Engineer: The target is a DUF2695 domain-containing protein from Phycicoccus sp.: MVGSVEEPKGELITLSESMTSPRGSECLFCYTYRMLSGLGCNGTLLWAARWRDLRAPRAKALERRLGDRGGYCDCEIFMNGWTASPTVTTYDFETDEEVWPNPMPACPGARRWSTQPCPLWLPISRQGGAW

The starting binder is a nanobody, numbered sequentially along its chain: QVQLQESGGGLVQPGGSLRLSCAASGDISSNYSVGWYRQAPGHQRELVAVKAANGDTYYTESVKGRFTISRDNARKMVYLQMNSLKPEDTAVYYCNARPVGGPSSFSPSNNYWGQGTQVTVSS

Here is the predicted structure of the unmutated complex.
């Protein structure tokens, strides 16, 4: 949990809409990672749901589908569900960790209303099943 | 591990200016998003400004146009320039740094906070 469990959702509403909107045809995962990197996780699927409401409003099962992959908050999407493609990550020998780029390369885009990841993201295999 | 120390708070008249500084004990270069939050008595801590690792800048609406966040990575400093101060800006201001770079960086234990500096705007 970043900072406080009571991180104000109202303050996110008071941020400029353009500052927190998806950019271009940004896919669900590129958008969510960008918002996590800037504003953090409040322990919910805040950013994923915001993307859905703006770009795929009929995807009403999104939270359940993410939860089936271990994503109960925005950070868990990337801890449990999807990883950055090895073609874009680097290795930090001082920390002995794979480092995801920041910013990510430009999102190649998502089809209208699609929750599919762009090629920058790969599923973390767990229990099978298509996304 | 990063330790953060705020300074520059104080008492100022409405319409005045203050510049807050935050000194980091460790490298807070481009791998950290940095920010300022504030908390008034009886209120939740709220975001004021964030300078993300990717260069994006965010402000809460009530300070937009009056406050400017900046960072100096060579000196390991984060700043908040506060202009046109109002009594509603009275709060303890906290410096924050959050690492980026993948899922291991999302751990709450990697989110660093300073001890806070008091800003009081009184008529």
């Amino acid at each position: 949990m970043v900072g406080s469990v009571e991180e104000p959702k109202g303050e996110l509403i008071t941020l400029s809409e353009s500052m927190t909107s998806p950019r271009g045809s940004e896919c669900l995962f590129c958008y969510t990672y960008r918002m996590l990197s800037g504003l953090g996780c409040n322990g919910t699927l805040l950013w994923a749901a915001r993307w859905r409401d703006l770009r795929a409003p009929r995807a009403k099962a999104l939270e359940r589908r993410l939860g089936d992959r271990g994503g109960y908050c925005d950070c868990e999407i990337f801890m449990n569900g999807w990883t950055a493609s090895p073609t874009v990550t680097t290795y930090d020998f001082e920390t002995d960790e794979e480092v995801w780029p920041n910013p990510m390369p430009a999102c190649p885009g998502a089809r209208r209303w699609s929750t599919q990841p762009c090629p920058l993201w790969l599923p973390i295999s767990r229990q099978g099943g298509a996304w | 591990q990063v330790q953060l120390q705020e300074s520059g708070g104080g008492l100022v008249q409405p319409g005045g200016s203050l510049r807050l500084s935050c000194a980091a004990s460790g490298d807070i270069s481009s791998n950290y998003s940095v920010g300022w939050y504030r908390q008034a008595p009886g209120h939740q801590r709220e975001l004021v400004a964030v300078k993300a690792a990717n260069g994006d800048t965010y402000y809460t609406e009530s300070v937009k146009g009056r406050f400017t966040i900046s960072r100096d990575n060579a000196r390991k400093m984060v700043y908040l320039q506060m202009n046109s101060l109002k009594p509603e800006d009275t709060a303890v201001y906290y410096c924050n740094a959050r690492p980026v770079g993948g899922p291991s960086s999302f751990s709450p234990s990697n989110n660093y906070w300073g001890q806070g500096t008091q800003v009081t705007v009184s008529s």

How does it sit?

Analyst: Every structure and outcome here comes from prediction, not measurement. The binder's CDR3 lays Pro103 and Phe106 against a largely hydrophobic patch that includes the target's Tyr33, Leu36 and Phe78. In CDR2, Val50 and Tyr58 meet target Leu39, and Asp56 forms a salt bridge with target Arg23. Ser33 in CDR1 hydrogen-bonds to the backbone of target Ser37, while framework residues hold target Thr14.

Engineer: The first step is Y58A, V100T and F106I. Tyr58 rests on target Met19 and Leu39, Val100 on Ser37 and Asn102, and Phe106 on Tyr33, Leu36, Cys75 and Phe78. What happens?

Analyst: Computed binding goes down sharply, and the binder has no reliable placement. Removing two aromatic rings probably costs hydrophobic contact, though no single mutation can be blamed.

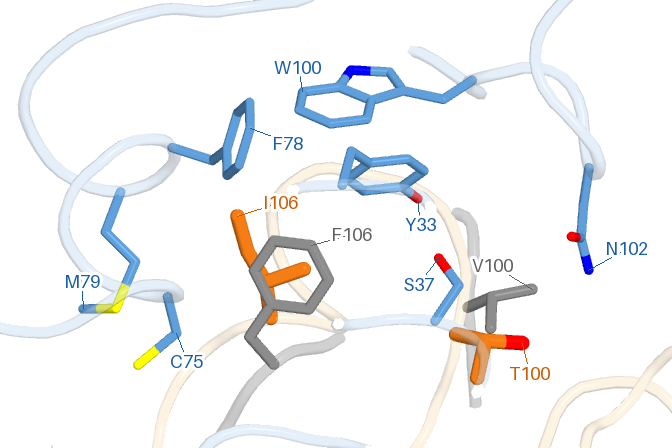
F106I and V100T near target Tyr33, Phe78 and Asn102, with old side chains gray, new ones orange and target residues blue. In every panel, a dashed line is a polar contact in that particular model; the description keeps to bonds found in a majority of the models.

Engineer: Next come S33M, N54E and P108L. Ser33 bonds to the target's Ser37 backbone, Asn54 lies against target Pro103, and Pro108 has no lasting contact.

Analyst: Computed binding goes far down, leaving the pose uncertain. Methionine cannot make serine's hydroxyl bond, which is one plausible cause.

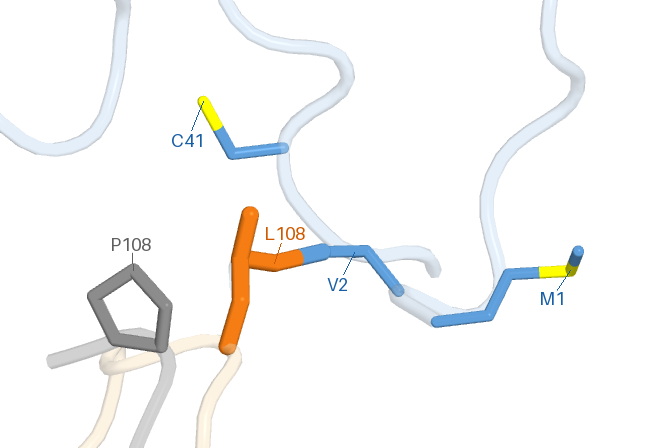
P108L with target Met1, Val2 and Cys41.

Engineer: What about N54D, S109G and N111D? Of the old residues, only Asn54 steadily touches the target, at Pro103.

Analyst: Computed binding holds about level, so the starting design remains the current lead. Asp54 keeps that contact, perhaps because it matches asparagine in size. The other two stay off the interface, and Tyr58 adds target Met35.

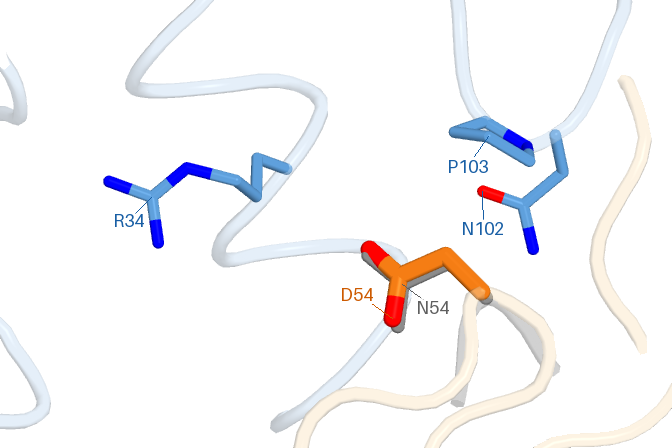
N54D with target Arg34, Asn102 and Pro103.

Engineer: Then D56G and T57L, where Asp56 pairs with target Arg23 and Thr57 grazes target Met19?

Analyst: There computed binding goes down steeply, with no dependable pose. Glycine has no charge to offer the arginine, so the lost salt bridge is the likelier cause.

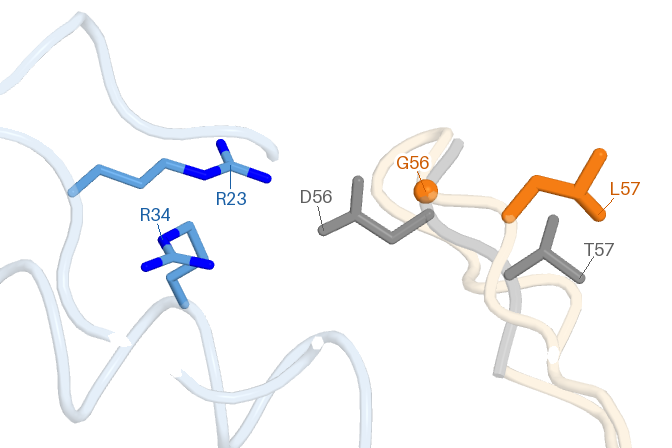
D56G and T57L with target Arg23 and Arg34.

Engineer: How do V50F and A52L fare? Val50 sits against target Leu39, and Ala52 brushes target Gly38.

Analyst: Computed binding goes down. Phe50 reaches target Met19, Gly38 and Leu39, and Leu52 meets Ser37 and Pro103, but the binder shifts. Despite new framework contacts, Tyr58 leaves target Met19 and Leu39, and Glu61 loses its backbone bond to Thr14. The added bulk seems to displace useful contacts.

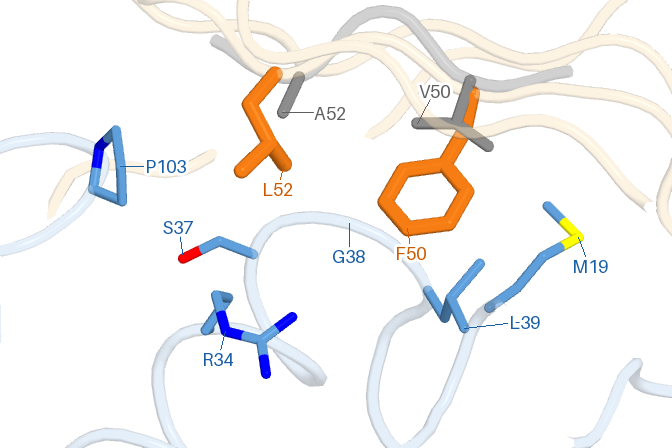
V50F and A52L, with the old binder overlaid on the new pose, near target Met19, Ser37 and Leu39.

Engineer: Now A53P and G102T. Ala53 lightly touches target Asn102, and Gly102 skims target Tyr33 and Trp100.

Analyst: With this pair, computed binding goes down. Pro53 settles against Asn102, Thr102 only grazes target Glu97 through Val99, and Ser33 and Tyr58 each gain a contact. The contacts don't explain the decline, though both mutations restrict backbone freedom.

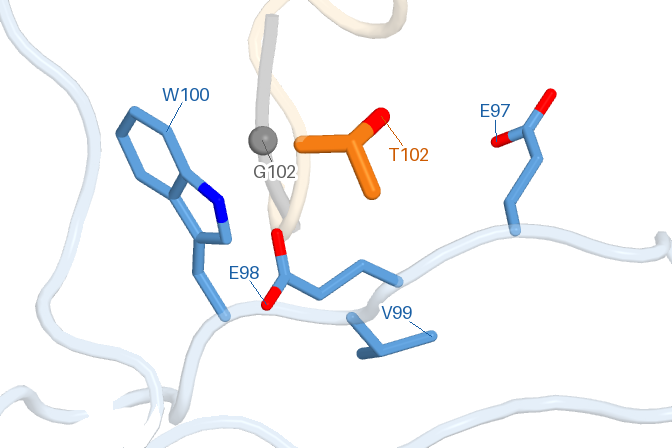
G102T with target Glu97, Glu98, Val99 and Trp100.

Engineer: And S33L, G102S and S104K? Ser33 bonds to target Ser37, Gly102 skims Tyr33 and Trp100, and Ser104 hydrogen-bonds to Glu97.

Analyst: Computed binding goes down heavily, and no pose can be trusted. Lysine could in principle pair with Glu97, but this is another variant with a larger, nonpolar residue at binder position 33, which may not fit against the target backbone.

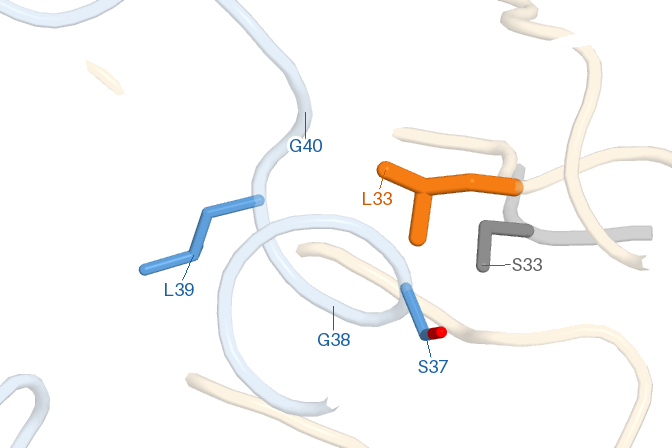
S33L beside target Ser37 through Gly40.

Engineer: The next step combines S30D, Y58H and F106N. Ser30 brushes target Asn102, Tyr58 covers Met19 and Leu39, and Phe106 occupies the patch around Phe78.

Analyst: It sends computed binding far down, without a convincing placement. Histidine and asparagine bring smaller, more polar groups to greasy surfaces, a likely poor match. The effect of Asp30 cannot be separated out.

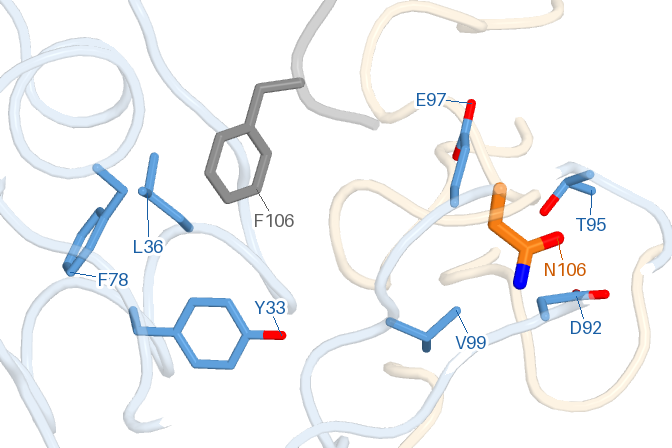
F106N, overlaid on the earlier pose, with target Tyr33, Leu36 and Phe78.

Engineer: What of S33T and Y58V, at the hydrogen bond to target Ser37 and the contact with target Met19 and Leu39?

Analyst: Computed binding again goes down sharply, with the pose unresolved. Threonine keeps a hydroxyl and valine is hydrophobic, so shape and reach may matter beyond chemical class. Either mutation could be responsible.

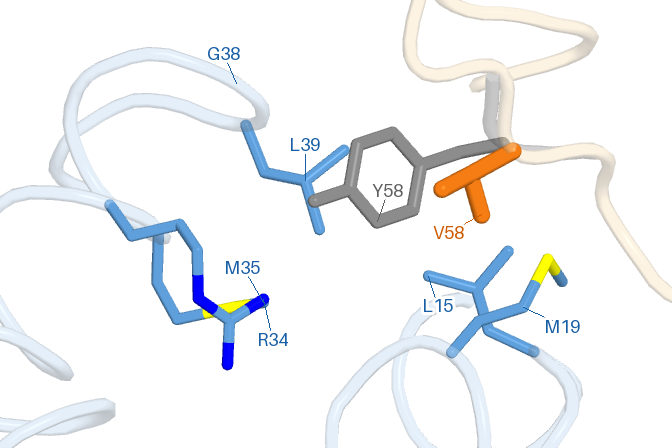
Y58V, overlaid on the earlier pose, with target Leu15, Met19 and Leu39.

Engineer: Consider A52S, S104P and N111D. Ala52 grazes target Gly38, Ser104 bonds to target Glu97, and Asn111 has no steady partner.

Analyst: Computed binding is essentially unchanged, and the current lead stays. Ser52 still grazes Gly38, Asp111 remains free, and Pro104 leans on target Tyr33 and Phe78. Ser30 gains a backbone bond to target Asn102, while Gly101 loses one to target Trp100. New contacts may offset the lost ones, so the Glu97 bond looks replaceable.

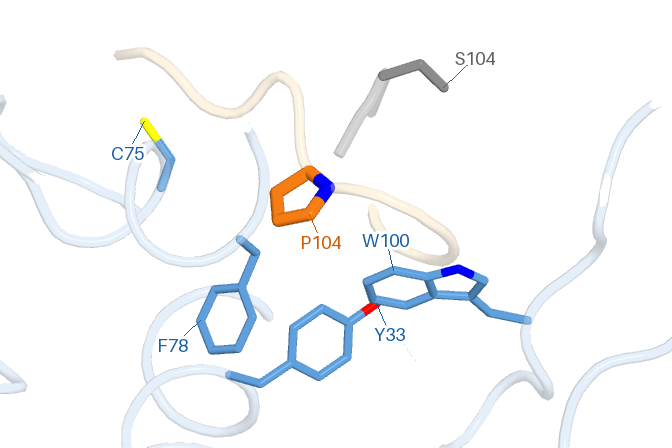
S104P, with the old binder overlaid on the new pose, near target Tyr33, Phe78 and Trp100.

Engineer: Then D56A and S104G, at the salt bridge to target Arg23 and the hydrogen bond to target Glu97?

Analyst: Computed binding goes down by a wide margin, and the placement is unreliable. Both variants lacking Asp56 fare this way, which points to the salt bridge, although glycine may also loosen CDR3.

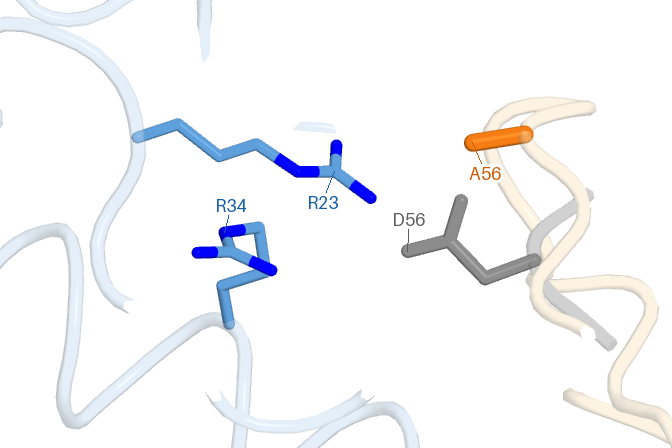
D56A with target Arg23 and Arg34.

Engineer: Next are T57S, Y59R and F106L. Thr57 brushes target Met19, Tyr59 brushes Leu15 and Met19, and Phe106 contacts Tyr33, Leu36, Cys75 and Phe78.

Analyst: Computed binding goes up, and this becomes the current lead, carrying all three forward. Ser57 and Arg59 keep the same light contacts, and Leu106 rests on target Tyr33 and Phe78. The backbones of Ser30 and Gly101 gain bonds to target Asn102 and Tyr33, respectively. Leucine may let the loop settle differently, but the credit belongs to the set. The earlier Ile106 and Asn106 both came with the loss of Tyr58, so they are no clean comparison.

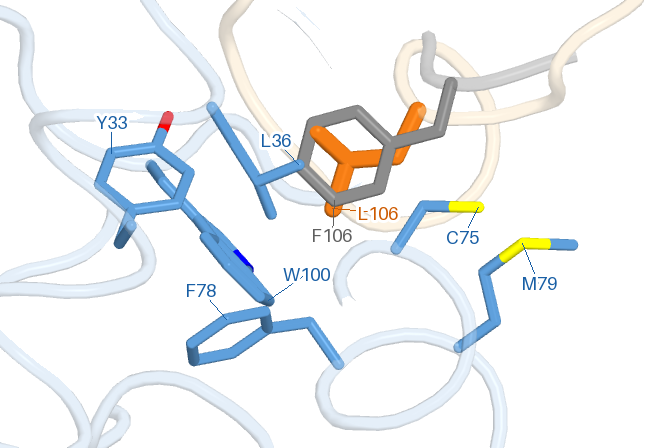
F106L with target Tyr33, Leu36, Cys75 and Phe78.

Engineer: On that design, what do S30D and S107K do? Ser30 bonds through its backbone to target Asn102, and Ser107 grazes target Met79.

Analyst: They make computed binding go up, and both join the current lead. Asp30 keeps the backbone bond, and Lys107 still only grazes Met79. Arg98 loses its bond to target Gly38, Gly101 its bond to Tyr33, and Leu106 its contact with Phe78, so contacts don't account for the gain. It does suggest that the earlier drop involving S30D came from its companions.

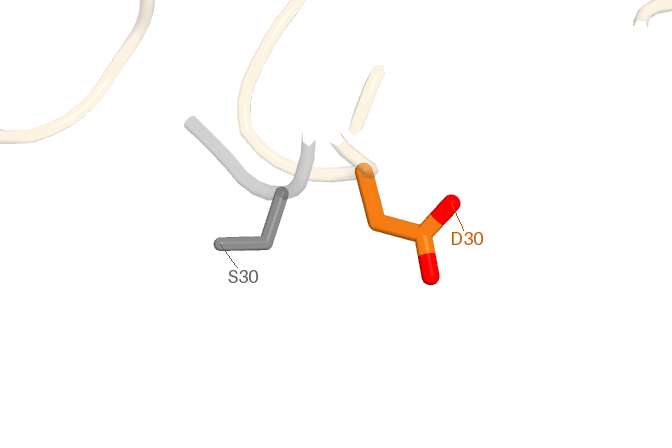
S30D, with no target residue close enough to be drawn.

Engineer: Now N54Q and K107L. Asn54 has a backbone bond to target Asn102 and lies against Pro103, while Lys107 skims Met79.

Analyst: Computed binding goes down a long way. Leu107 makes fuller contact with Met79, and Gln54 keeps Pro103, but the bond to Asn102 disappears. The longer side chain may fit poorly, consistent with the results involving glutamate and aspartate there, though losing the lysine could also matter.

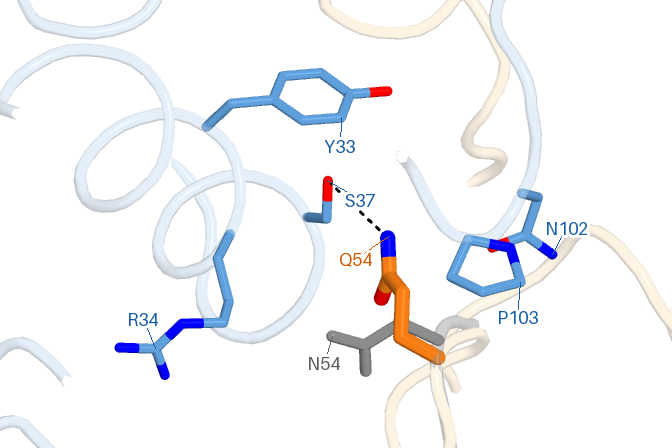
N54Q with target Arg34, Asn102 and Pro103.

Engineer: What follows from V50L, G101L and S104I? Val50 touches target Leu39, Gly101 pairs backbone to backbone with target Trp100, and Ser104 bonds to target Glu97.

Analyst: A large loss: computed binding goes down, and no clear pose emerges. All three add bulk, which may crowd closely fitted sites.

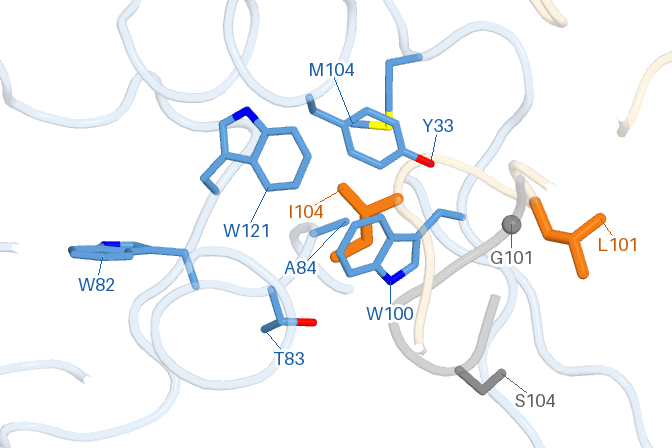
G101L and S104I, overlaid on the earlier pose, with target Tyr33, Trp82 and Trp100.

Engineer: And N31P, R98Y and G101V? Asn31 hydrogen-bonds to target Asn102, Arg98 lies against target Gly40, and Gly101 has its backbone bond to target Trp100.

Analyst: Computed binding goes down sharply. Tyr98 bonds to the backbone of target Gly38 and Leu39, but Pro31 loses contact and Val101 merely brushes Trp100. The binder shifts, and although Asn54 now lies against target Asn102, Asp30 and Ala53 lose their bonds to it, as does Thr60 to target Thr14. Those losses probably outweigh the gains.

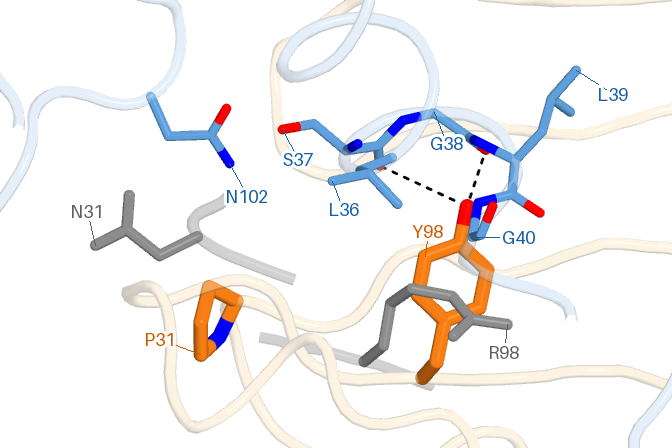
R98Y and N31P with target Gly38, Leu39, Gly40 and Asn102.

Engineer: Which design is best overall?

Analyst: The one carrying S30D, T57S, Y59R, F106L and S107K, with computed binding above the start and a confidently predicted interface: QVQLQESGGGLVQPGGSLRLSCAASGDISDNYSVGWYRQAPGHQRELVAVKAANGDSYRTESVKGRFTISRDNARKMVYLQMNSLKPEDTAVYYCNARPVGGPSSLKPSNNYWGQGTQVTVSS

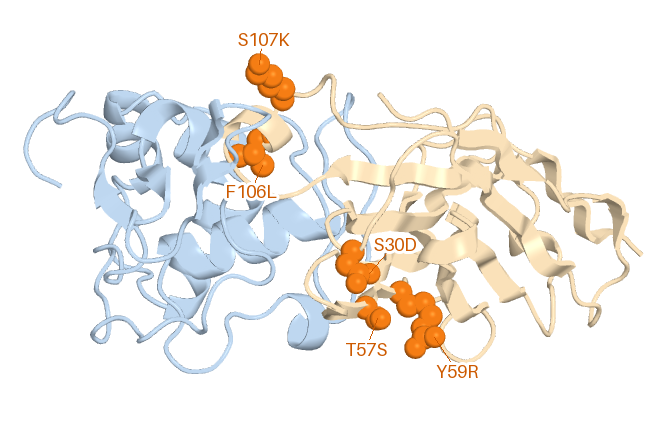
The final complex, with the target pale blue, the binder pale orange and side chains differing from the start as orange spheres.

Engineer: So what does this target want from a binder?

Analyst: The predictions favor an acidic Asp56 facing target Arg23, an aromatic Tyr58 over target Leu15, Met19 and Leu39, and a small Ser33 bonding to the target's Ser37 backbone. Every variant replacing one of these loses heavily in computed binding, though always alongside other mutations.

In CDR3, they favor glycine at 101 against target Trp100, with Pro103 and a hydrophobic residue at 106 on the neighboring patch. Leucine serves there, resting on target Leu36 in the final model. Binder residues 30, 31, 53 and 54 hydrogen-bond to target Asn102, with a short polar side chain preferred at 54, while the framework holds the stretch around target Glu11 to Thr14.

They disfavor variants that add bulk at 50, 52 or 101, lengthen 54, or remove the charge at 56. Lightly engaged positions such as 57, 59 and 107 allow some change, but extra contact alone is a poor guide to predicted binding, especially when it displaces existing backbone bonds.